# Exploring a minibinder for a VRR-NUC domain-containing protein

The binder covers a largely hydrophobic stretch of β-sheet on its target, a VRR-NUC domain-containing protein. Loops and helices border this surface, with charged side chains at its rim.

Target sequence: MAEIRESKLERAASDWAEADGWLQFKFVSPGTTGVPDRLYIKNGVVVFGEWKRPGEEPTEQQYKRMKEMKKHGAIVFWWDNLADFRRDLRQAVSSR

Starting binder, 76 residues: DEFVELVKKAMKEIAEEQGPSMSEILSEKMIKAFAFVLKLKNEDLIEKGKKKEAYKFILEILREMNKEFLKFLKKQ

Backbone model:
Amino acid sequence: MAEIRESKLERAASDWAEADGWLQFKFVSPGTTGVPDRLYIKNGVVVFGEWKRPGEEPTEQQYKRMKEMKKHGAIVFWWDNLADFRRDLRQAVSSR
Amino acid sequence: DEFVELVKKAMKEIAEEQGPSMSEILSEKMIKAFAFVLKLKNEDLIEKGKKKEAYKFILEILREMNKEFLKFLKKQ
Repeated sequence: MAEIRESKLERAASDWAEADGWLQFKFVSPGTTGVPDRLYIKNGVVVFGEWKRPGEEPTEQQYKRMKEMKKHGAIVFWWDNLADFRRDLRQAVSSR
Repeated sequence: DEFVELVKKAMKEIAEEQGPSMSEILSEKMIKAFAFVLKLKNEDLIEKGKKKEAYKFILEILREMNKEFLKFLKKQ
């Protein structure tokens, strides 16, 4: 049941990203390491992301990994809604 | 960094194999960030000293990503 809601959100996000010209990838075996499993690429910009159900926050391990990734230069977000997702991706490529 | 160089080596092997490479559209900074993420995804193998196995897994991931890149190019 919970997978169905997250799947719908992620599918809508993927449709938008495709229409907006983003290359996308989902890592095949996301571990329990807390590393985001989604990748969006456009105009030389790489954005990593993790999808959550509406109102759900990252775990402590996920927050720790995202912080490590940012420290090493990665652009990393987590989302529970499409509006933030679209804004973050557009801003990431506009900052070039 | 030794791991960043392994990832770059893998990307070169894929370019020889598949032709167009997504490494061509990434800056050095983005390649380094991406390499760090691949290191995290393989942390268990690396901590156990199994770097050859981690490299093979990274190569598999990069091959799959480049296939998606090639599909993306055909749609453009």

The target's strands present Leu23, Phe25, Phe27, Leu39, Val46 and Phe48 to the binder's second and third helices. Below, target residues are marked as such, and all others belong to the binder. Every structure and outcome here is a computed prediction, with no binding measured.

Each trial makes replacements in the parent, the best design so far, and they carry forward only if the variant ranks better.

## Trial 1: P20A/I58M/F72K

What happens when a lysine replaces a ring in helix 3, alongside two other replacements? P20A/I58M/F72K ranks worse. Phe72 lies against target Gly21, Trp22 and Leu23. Lys72 keeps only the leucine contact and adds a salt bridge to target Glu18, which may not repay the lost packing. Positions 20 and 58 make no lasting contact but could affect the fold.

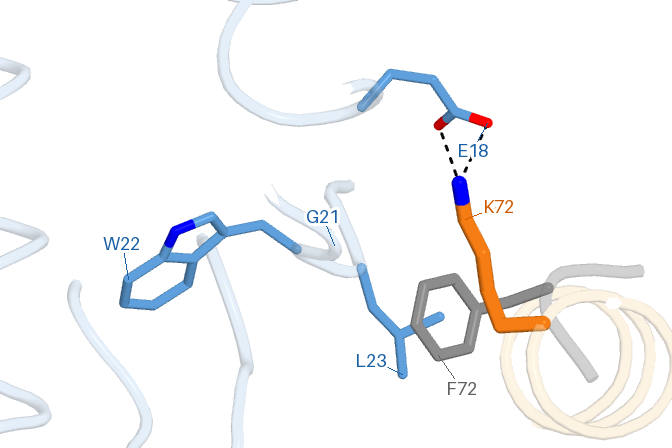
F72K near target Glu18, Gly21, Trp22 and Leu23, with the old side chain gray, the new one orange and target residues blue. Dashes in these pictures mark polar contacts in a single prediction; the discussion ignores those that don't recur across predictions.

## Trial 2: M30F/M65I

Does it matter if two flexible methionines become stiffer? M30F/M65I ranks about the same, so the parent stays. In helix 2, Phe30 spreads beyond target Val46 to target Gly44, Val45 and Ile75, while Ile65 keeps methionine's contacts with target Phe25 and Leu39. Wider contact need not mean improvement.

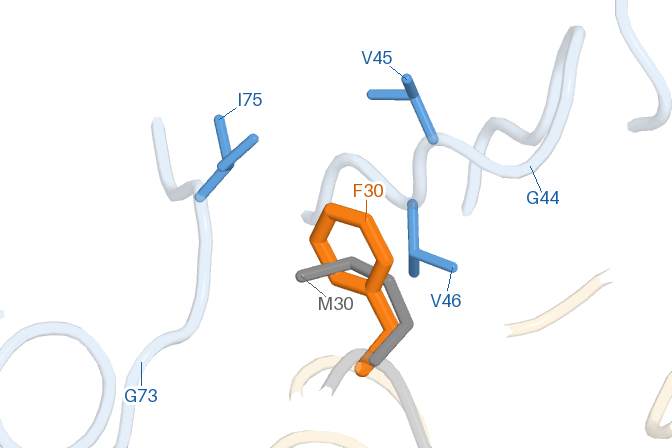
M30F beside target Gly44, Val45, Val46 and Ile75.

## Trial 3: K41L/E64M/F72M

How does the binder fare with two fewer charges and one less ring? K41L/E64M/F72M is predicted to bind worse. Positions 41 and 64 keep their partners, but Met72 loses target Gly21 and Trp22, and Glu68 leaves target Phe25. The missing ring is again a plausible cause.

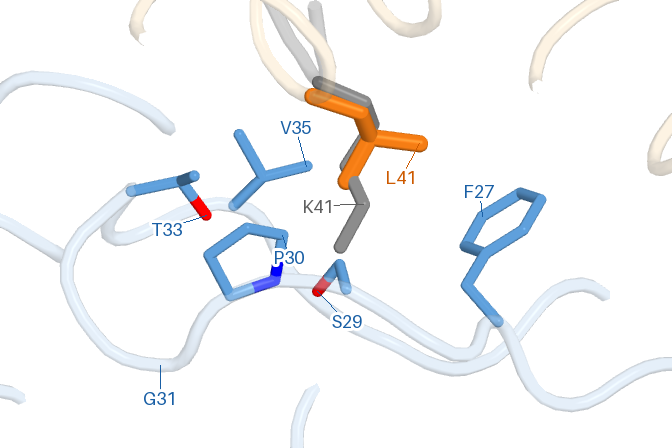
K41L near target Phe27 and Val35.

## Trial 4: L38M/K75L

What follows from a longer side chain at 38 and an uncharged one at 75? L38M/K75L scores level with the parent and is set aside. Met38 settles against target Phe27, which leucine only grazes, while Leu75 gives up the salt bridge to target Glu18. These effects may cancel, or both may be small.

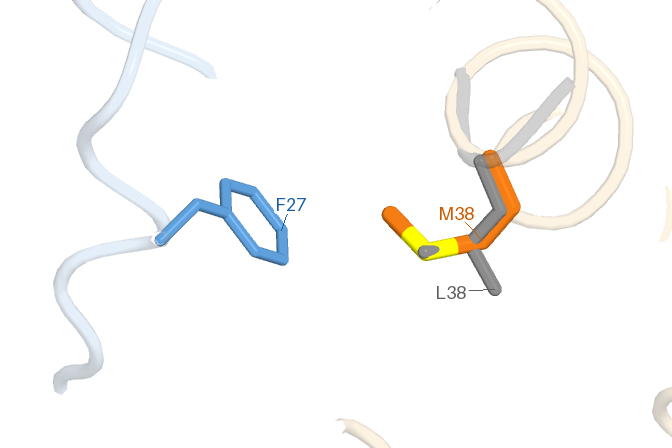
L38M beside target Phe27.

## Trial 5: F36M/M65Y

Suppose helix 2 loses a ring and helix 3 gains one? F36M/M65Y is expected to be a far weaker binder. Phe36 rests on target Glu68, Met69 and His72, whereas Met36 reaches only the histidine. Tyr65 trades target Leu39 for target Phe27, and Leu40, Ile61 and Glu64 lose contacts, suggesting that the interface shifts.

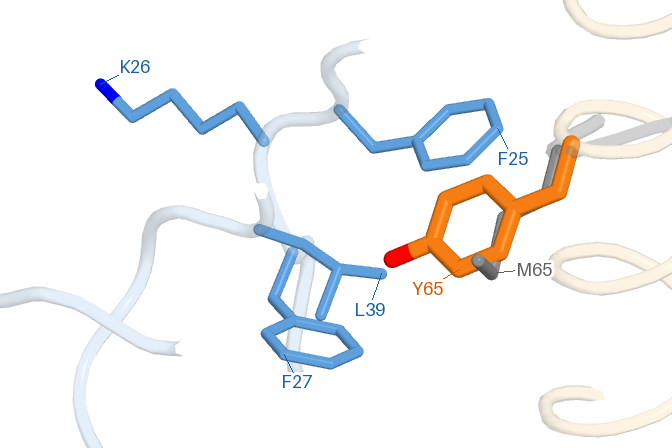
M65Y among target Phe25, Phe27 and Leu39.

## Trial 6: L38F/L40T

What if one leucine in helix 2 turns aromatic and another polar? L38F/L40T is inferior by the score. Phe38 still only skims target Phe27, and Thr40 keeps target Val35 while adding target Arg65. Target Leu39 passes from Met65 to Phe34. These contacts offer no clear explanation.

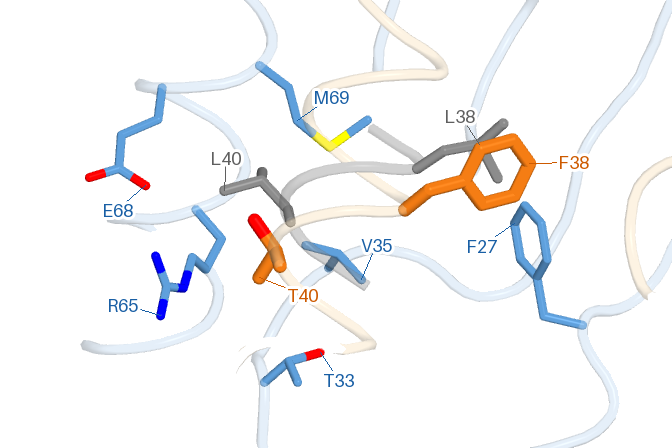
L40T and L38F near target Phe27, Val35 and Arg65.

## Trial 7: E43R/E64P

How do arginine and proline serve in place of two glutamates? E43R/E64P ranks worse. Glu43's salt bridge to target Arg65 gives way to neighbouring positive charges, and Pro64 scarcely reaches target Phe25. Proline also lacks the backbone hydrogen that helices rely on, so it may distort helix 3.

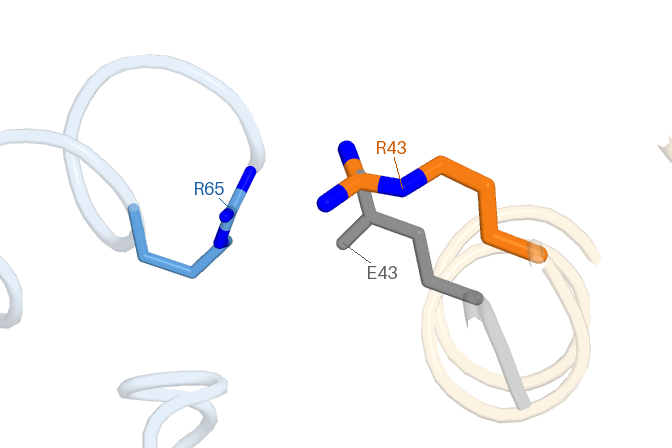
E43R beside target Arg65.

## Trial 8: E43N/F69Y/F72D

What comes of a neutral residue at 43 and a more polar end to helix 3? The prediction for E43N/F69Y/F72D is weaker binding. Asn43 loses the salt bridge, and Tyr69 stays on target Leu23. Asp72 merely brushes that leucine, probably because a short, charged side chain covers this patch poorly.

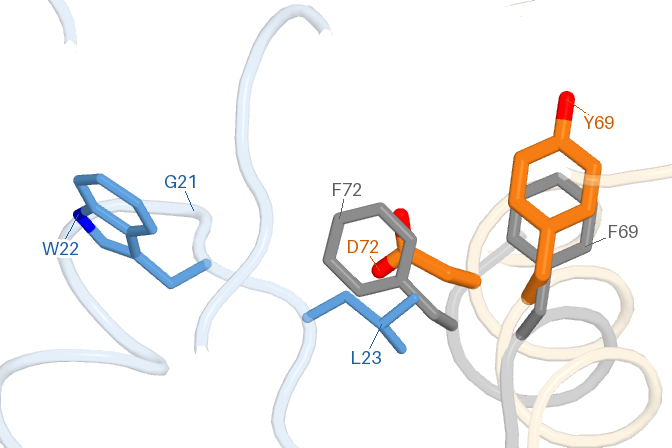
F72D and F69Y by target Gly21, Trp22 and Leu23.

## Trial 9: L38R/E64L

And if position 38 gains a charge while 64 loses one? L38R/E64L ranks far worse. The binder cannot be placed reliably, so its new contacts are unknown. In the parent, Glu64 meets target Phe25 and Leu38 lies near target Phe27, where a charge might be costly to bury.

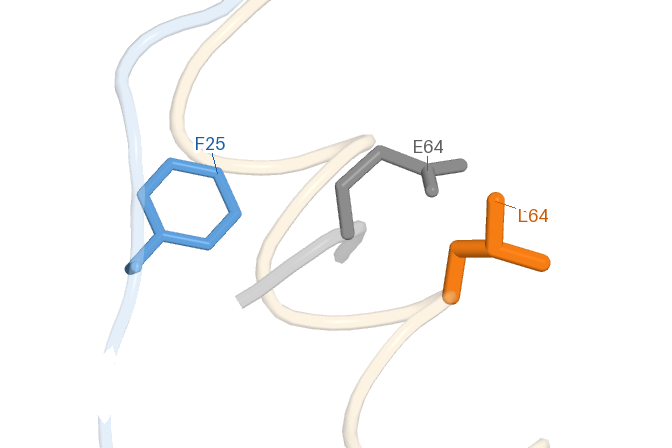
E64L near target Phe25, with the variant laid onto the parent's pose.

## Trial 10: M30Q/E43K

Does a polar residue at 30 with a reversed charge at 43 shift the ranking? M30Q/E43K leaves it about unchanged and is not kept. Gln30 retains target Val46 and adds a hydrogen bond to the backbone of target Gly44. That may offset placing Lys43 near the positive target Arg65, or the lost salt bridge may matter little.

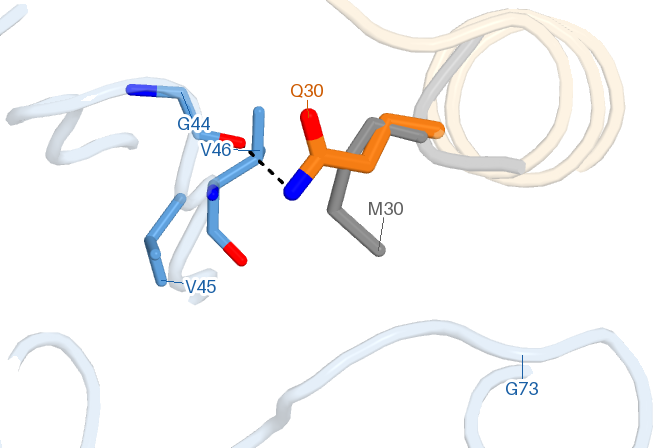
M30Q beside target Gly44 and Val46.

## Trial 11: I25L/L40E

What does an acid at 40 do, paired with a conservative loop replacement? I25L/L40E is predicted to bind worse. Glu40 gains a salt bridge to target Arg65 and a backbone hydrogen bond to target Thr32, but leaves target Val35. The new bonds may not repay stripping water from a charge. Position 25 remains peripheral.

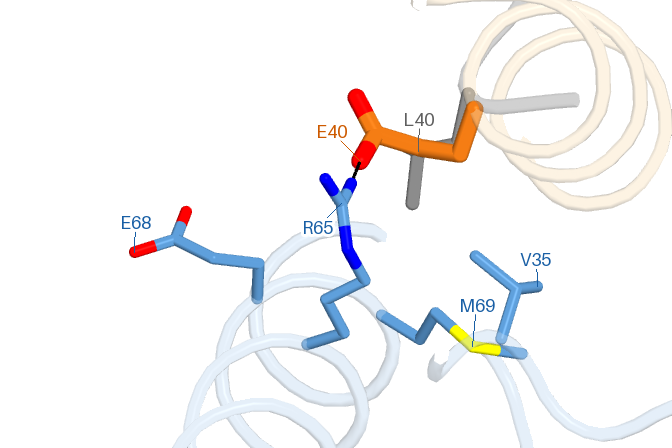
L40E near target Val35 and Arg65.

## Trial 12: I25V/L38F/E43K

How do two earlier replacements behave with a smaller loop residue? Together, I25V/L38F/E43K rank worse. Phe38 now rests on target Phe27, but Lys43 has no steady partner and Val25 loses a glancing contact with target Ile41. The contacts do not single out a cause.

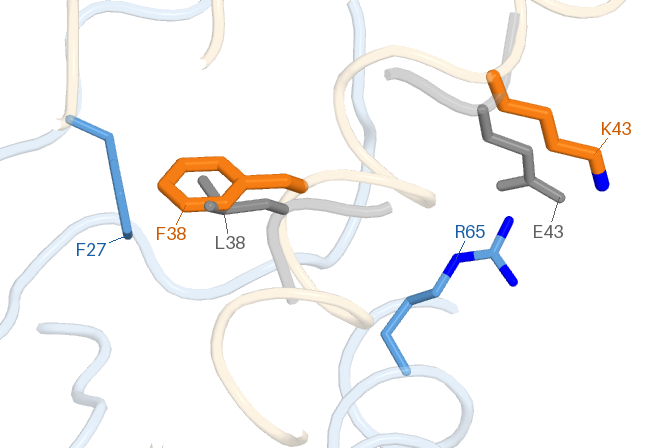
E43K and L38F with target Arg65 and Phe27.

## Trial 13: K41M/M65I

What about methionine at 41 with isoleucine at 65? K41M/M65I is predicted to bind better and becomes the parent. Met41 keeps target Phe27 and Val35, Ile65 keeps target Phe25 and Leu39, and Phe34 also reaches that leucine. Methionine plausibly suits these nonpolar partners by offering lysine's reach without its charge, though neither replacement is tested alone.

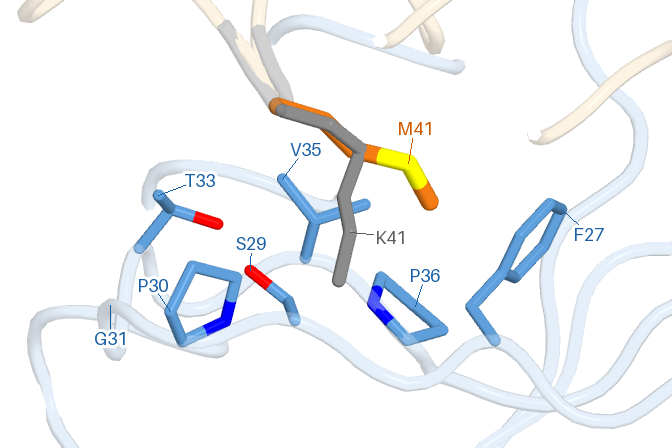
K41M among target Phe27, Ser29 and Val35.

## Trial 14: M30F/F36L/F72L

What results from adding one phenylalanine and removing two? M30F/F36L/F72L is far inferior by the score, and no dependable binding arrangement emerges. Since M30F is tolerated in trial 2, suspicion falls on the lost rings, which cover target Met69 and Trp22 and their neighbours.

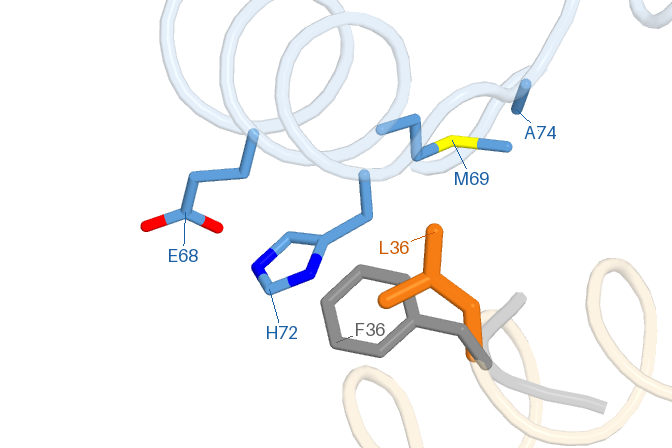
F36L near target Glu68, Met69 and His72.

## Trial 15: F34P/E68K

How does the binder respond to proline at 34 and lysine at 68? Far weaker binding is expected of F34P/E68K, whose placement is uncertain. In the parent, Phe34 sits on target Leu39 and Phe48, and Glu68 on target Phe25. Proline removes a central ring and may also bend helix 2.

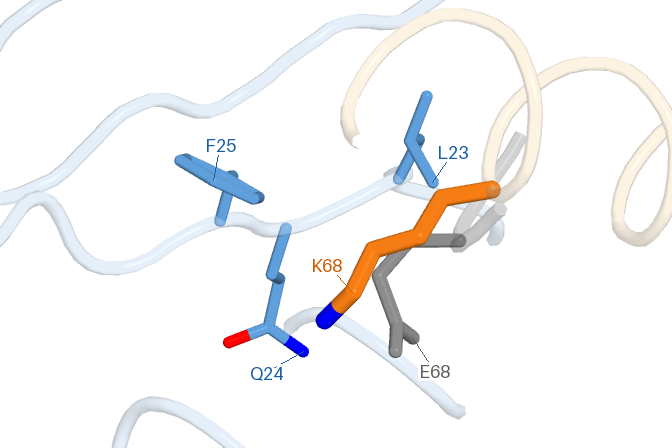
E68K by target Leu23, Gln24 and Phe25.

## Trial 16: L40V/E68K

What if that lysine comes with valine at 40 instead? L40V/E68K ranks worse. Val40 keeps target Val35 and adds target Arg65, and Lys68 stays on target Phe25, but Lys75 loses its salt bridge to target Glu18. That loss, or valine's poorer fit to a helix, could contribute.

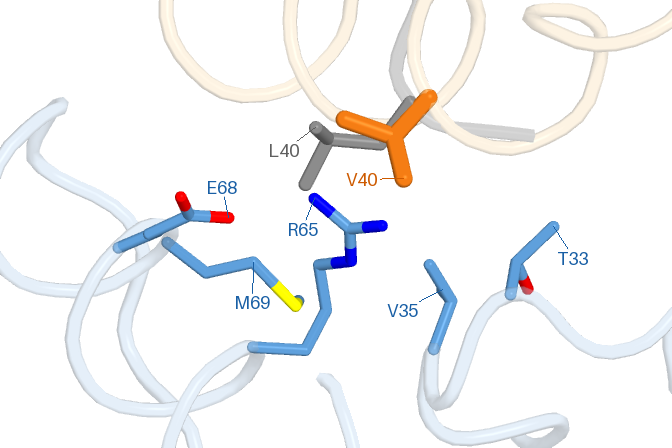
L40V near target Val35 and Arg65.

## Trial 17: N42A/I61T

What is the effect of two smaller side chains? N42A/I61T is superior by the score and becomes the parent. Ala42, like asparagine, has no lasting target contact, and Thr61 stays on target Phe27. Elsewhere, Phe34 regains that ring, Leu45 meets target Pro30 and Phe57 meets target Ser29. Perhaps the helices settle closer to this target loop.

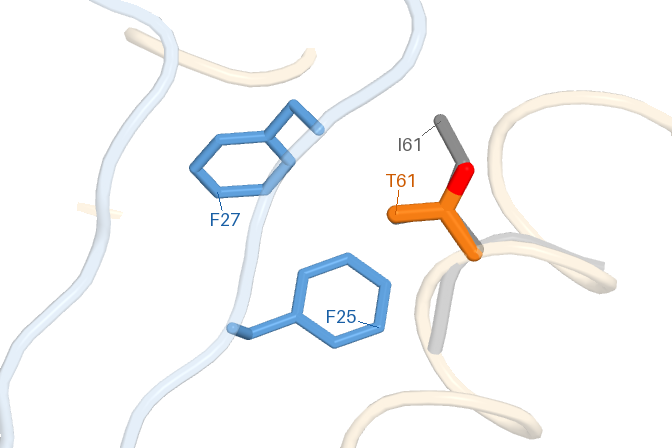
I61T beside target Phe25 and Phe27.

## Trial 18: M11F/M30N/F57Y

How do two added polar groups and a ring in helix 1 play out? M11F/M30N/F57Y is expected to be a stronger binder and is carried forward. Asn30 keeps target Val46 and hydrogen-bonds to the backbone of target Gly44. Tyr57 keeps target Ser29 and Pro30 while adding packing and a hydrogen bond to the backbone at target Val28. Both may help by satisfying exposed backbone groups, though Phe11 could also act from outside the interface.

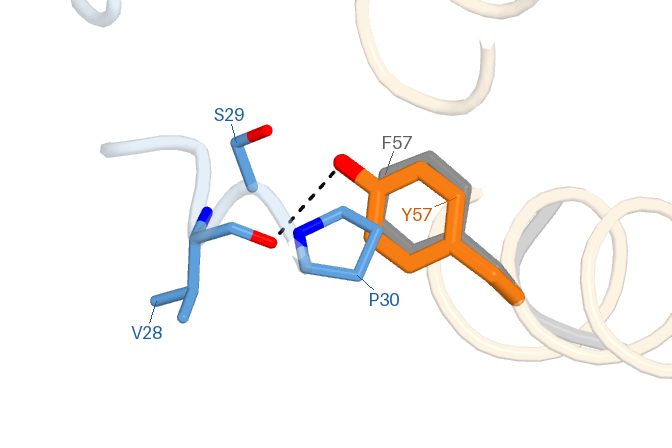
F57Y beside target Val28, Ser29 and Pro30.

## Trial 19: K29I/M41K/F69L

What happens when lysine returns to 41, with aliphatic residues at 29 and 69? K29I/M41K/F69L ranks far worse. Ile29 loses target Gly73 and Phe34 loses target Ile41, while Leu69 holds target Leu23. Lys41 hydrogen-bonds to target Ser29 and the backbone of target Pro36, yet puts a charge back beside target Phe27 and Val35, which may be part of the cost.

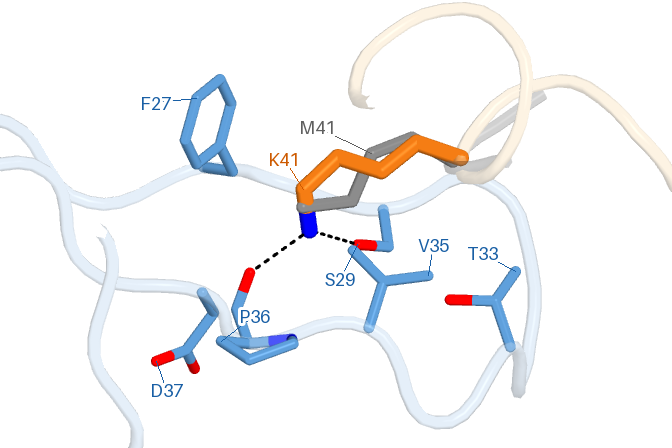
M41K among target Phe27, Ser29, Val35 and Pro36.

## The resulting design: M11F/M30N/K41M/N42A/F57Y/I61T/M65I

The best design comes from trial 18, includes the replacements of trials 13 and 17, and ranks far better than the start, with a confidently predicted interface.

Final sequence: DEFVELVKKAFKEIAEEQGPSMSEILSEKNIKAFAFVLKLMAEDLIEKGKKKEAYKYILETLREINKEFLKFLKKQ

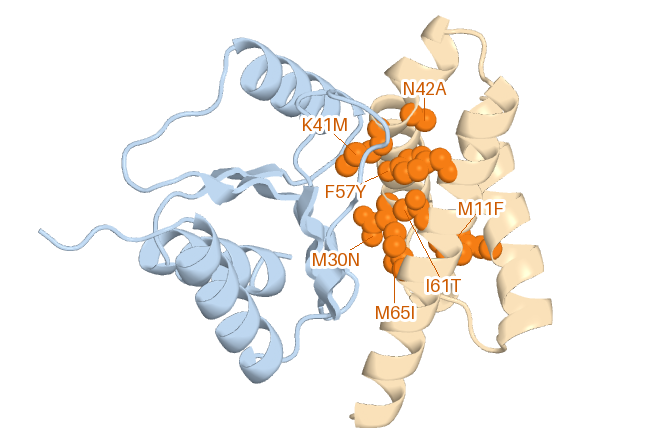
The final complex, with the target pale blue, the binder pale orange and side chains that differ from the start as orange spheres.

## What this target wants from a binder

The predictions favor a hydrophobic centre. Phe34 covers target Leu39, Ile41 and Val46, and Val37 meets target Phe48 and Met69. Uncharged Met41 and Ile65 flank target Phe27, with the small Thr61 alongside. Toward the edges, they favor rings at 36, against the target helix bearing Met69, and at 72, against target Gly21 to Leu23. Every variant lacking either ring ranks lower, though each carries other replacements too.

Polar groups appear most useful where they reach the target's backbone while preserving packing, as Asn30 and Tyr57 do. Glu43 and Lys75 retain rim salt bridges to target Arg65 and Glu18, although each is lost in one variant that ranks level with its parent.

The predictions argue against proline in the binding helices, new charges near target Phe27, and giving up Leu40 or Phe72 for a salt bridge.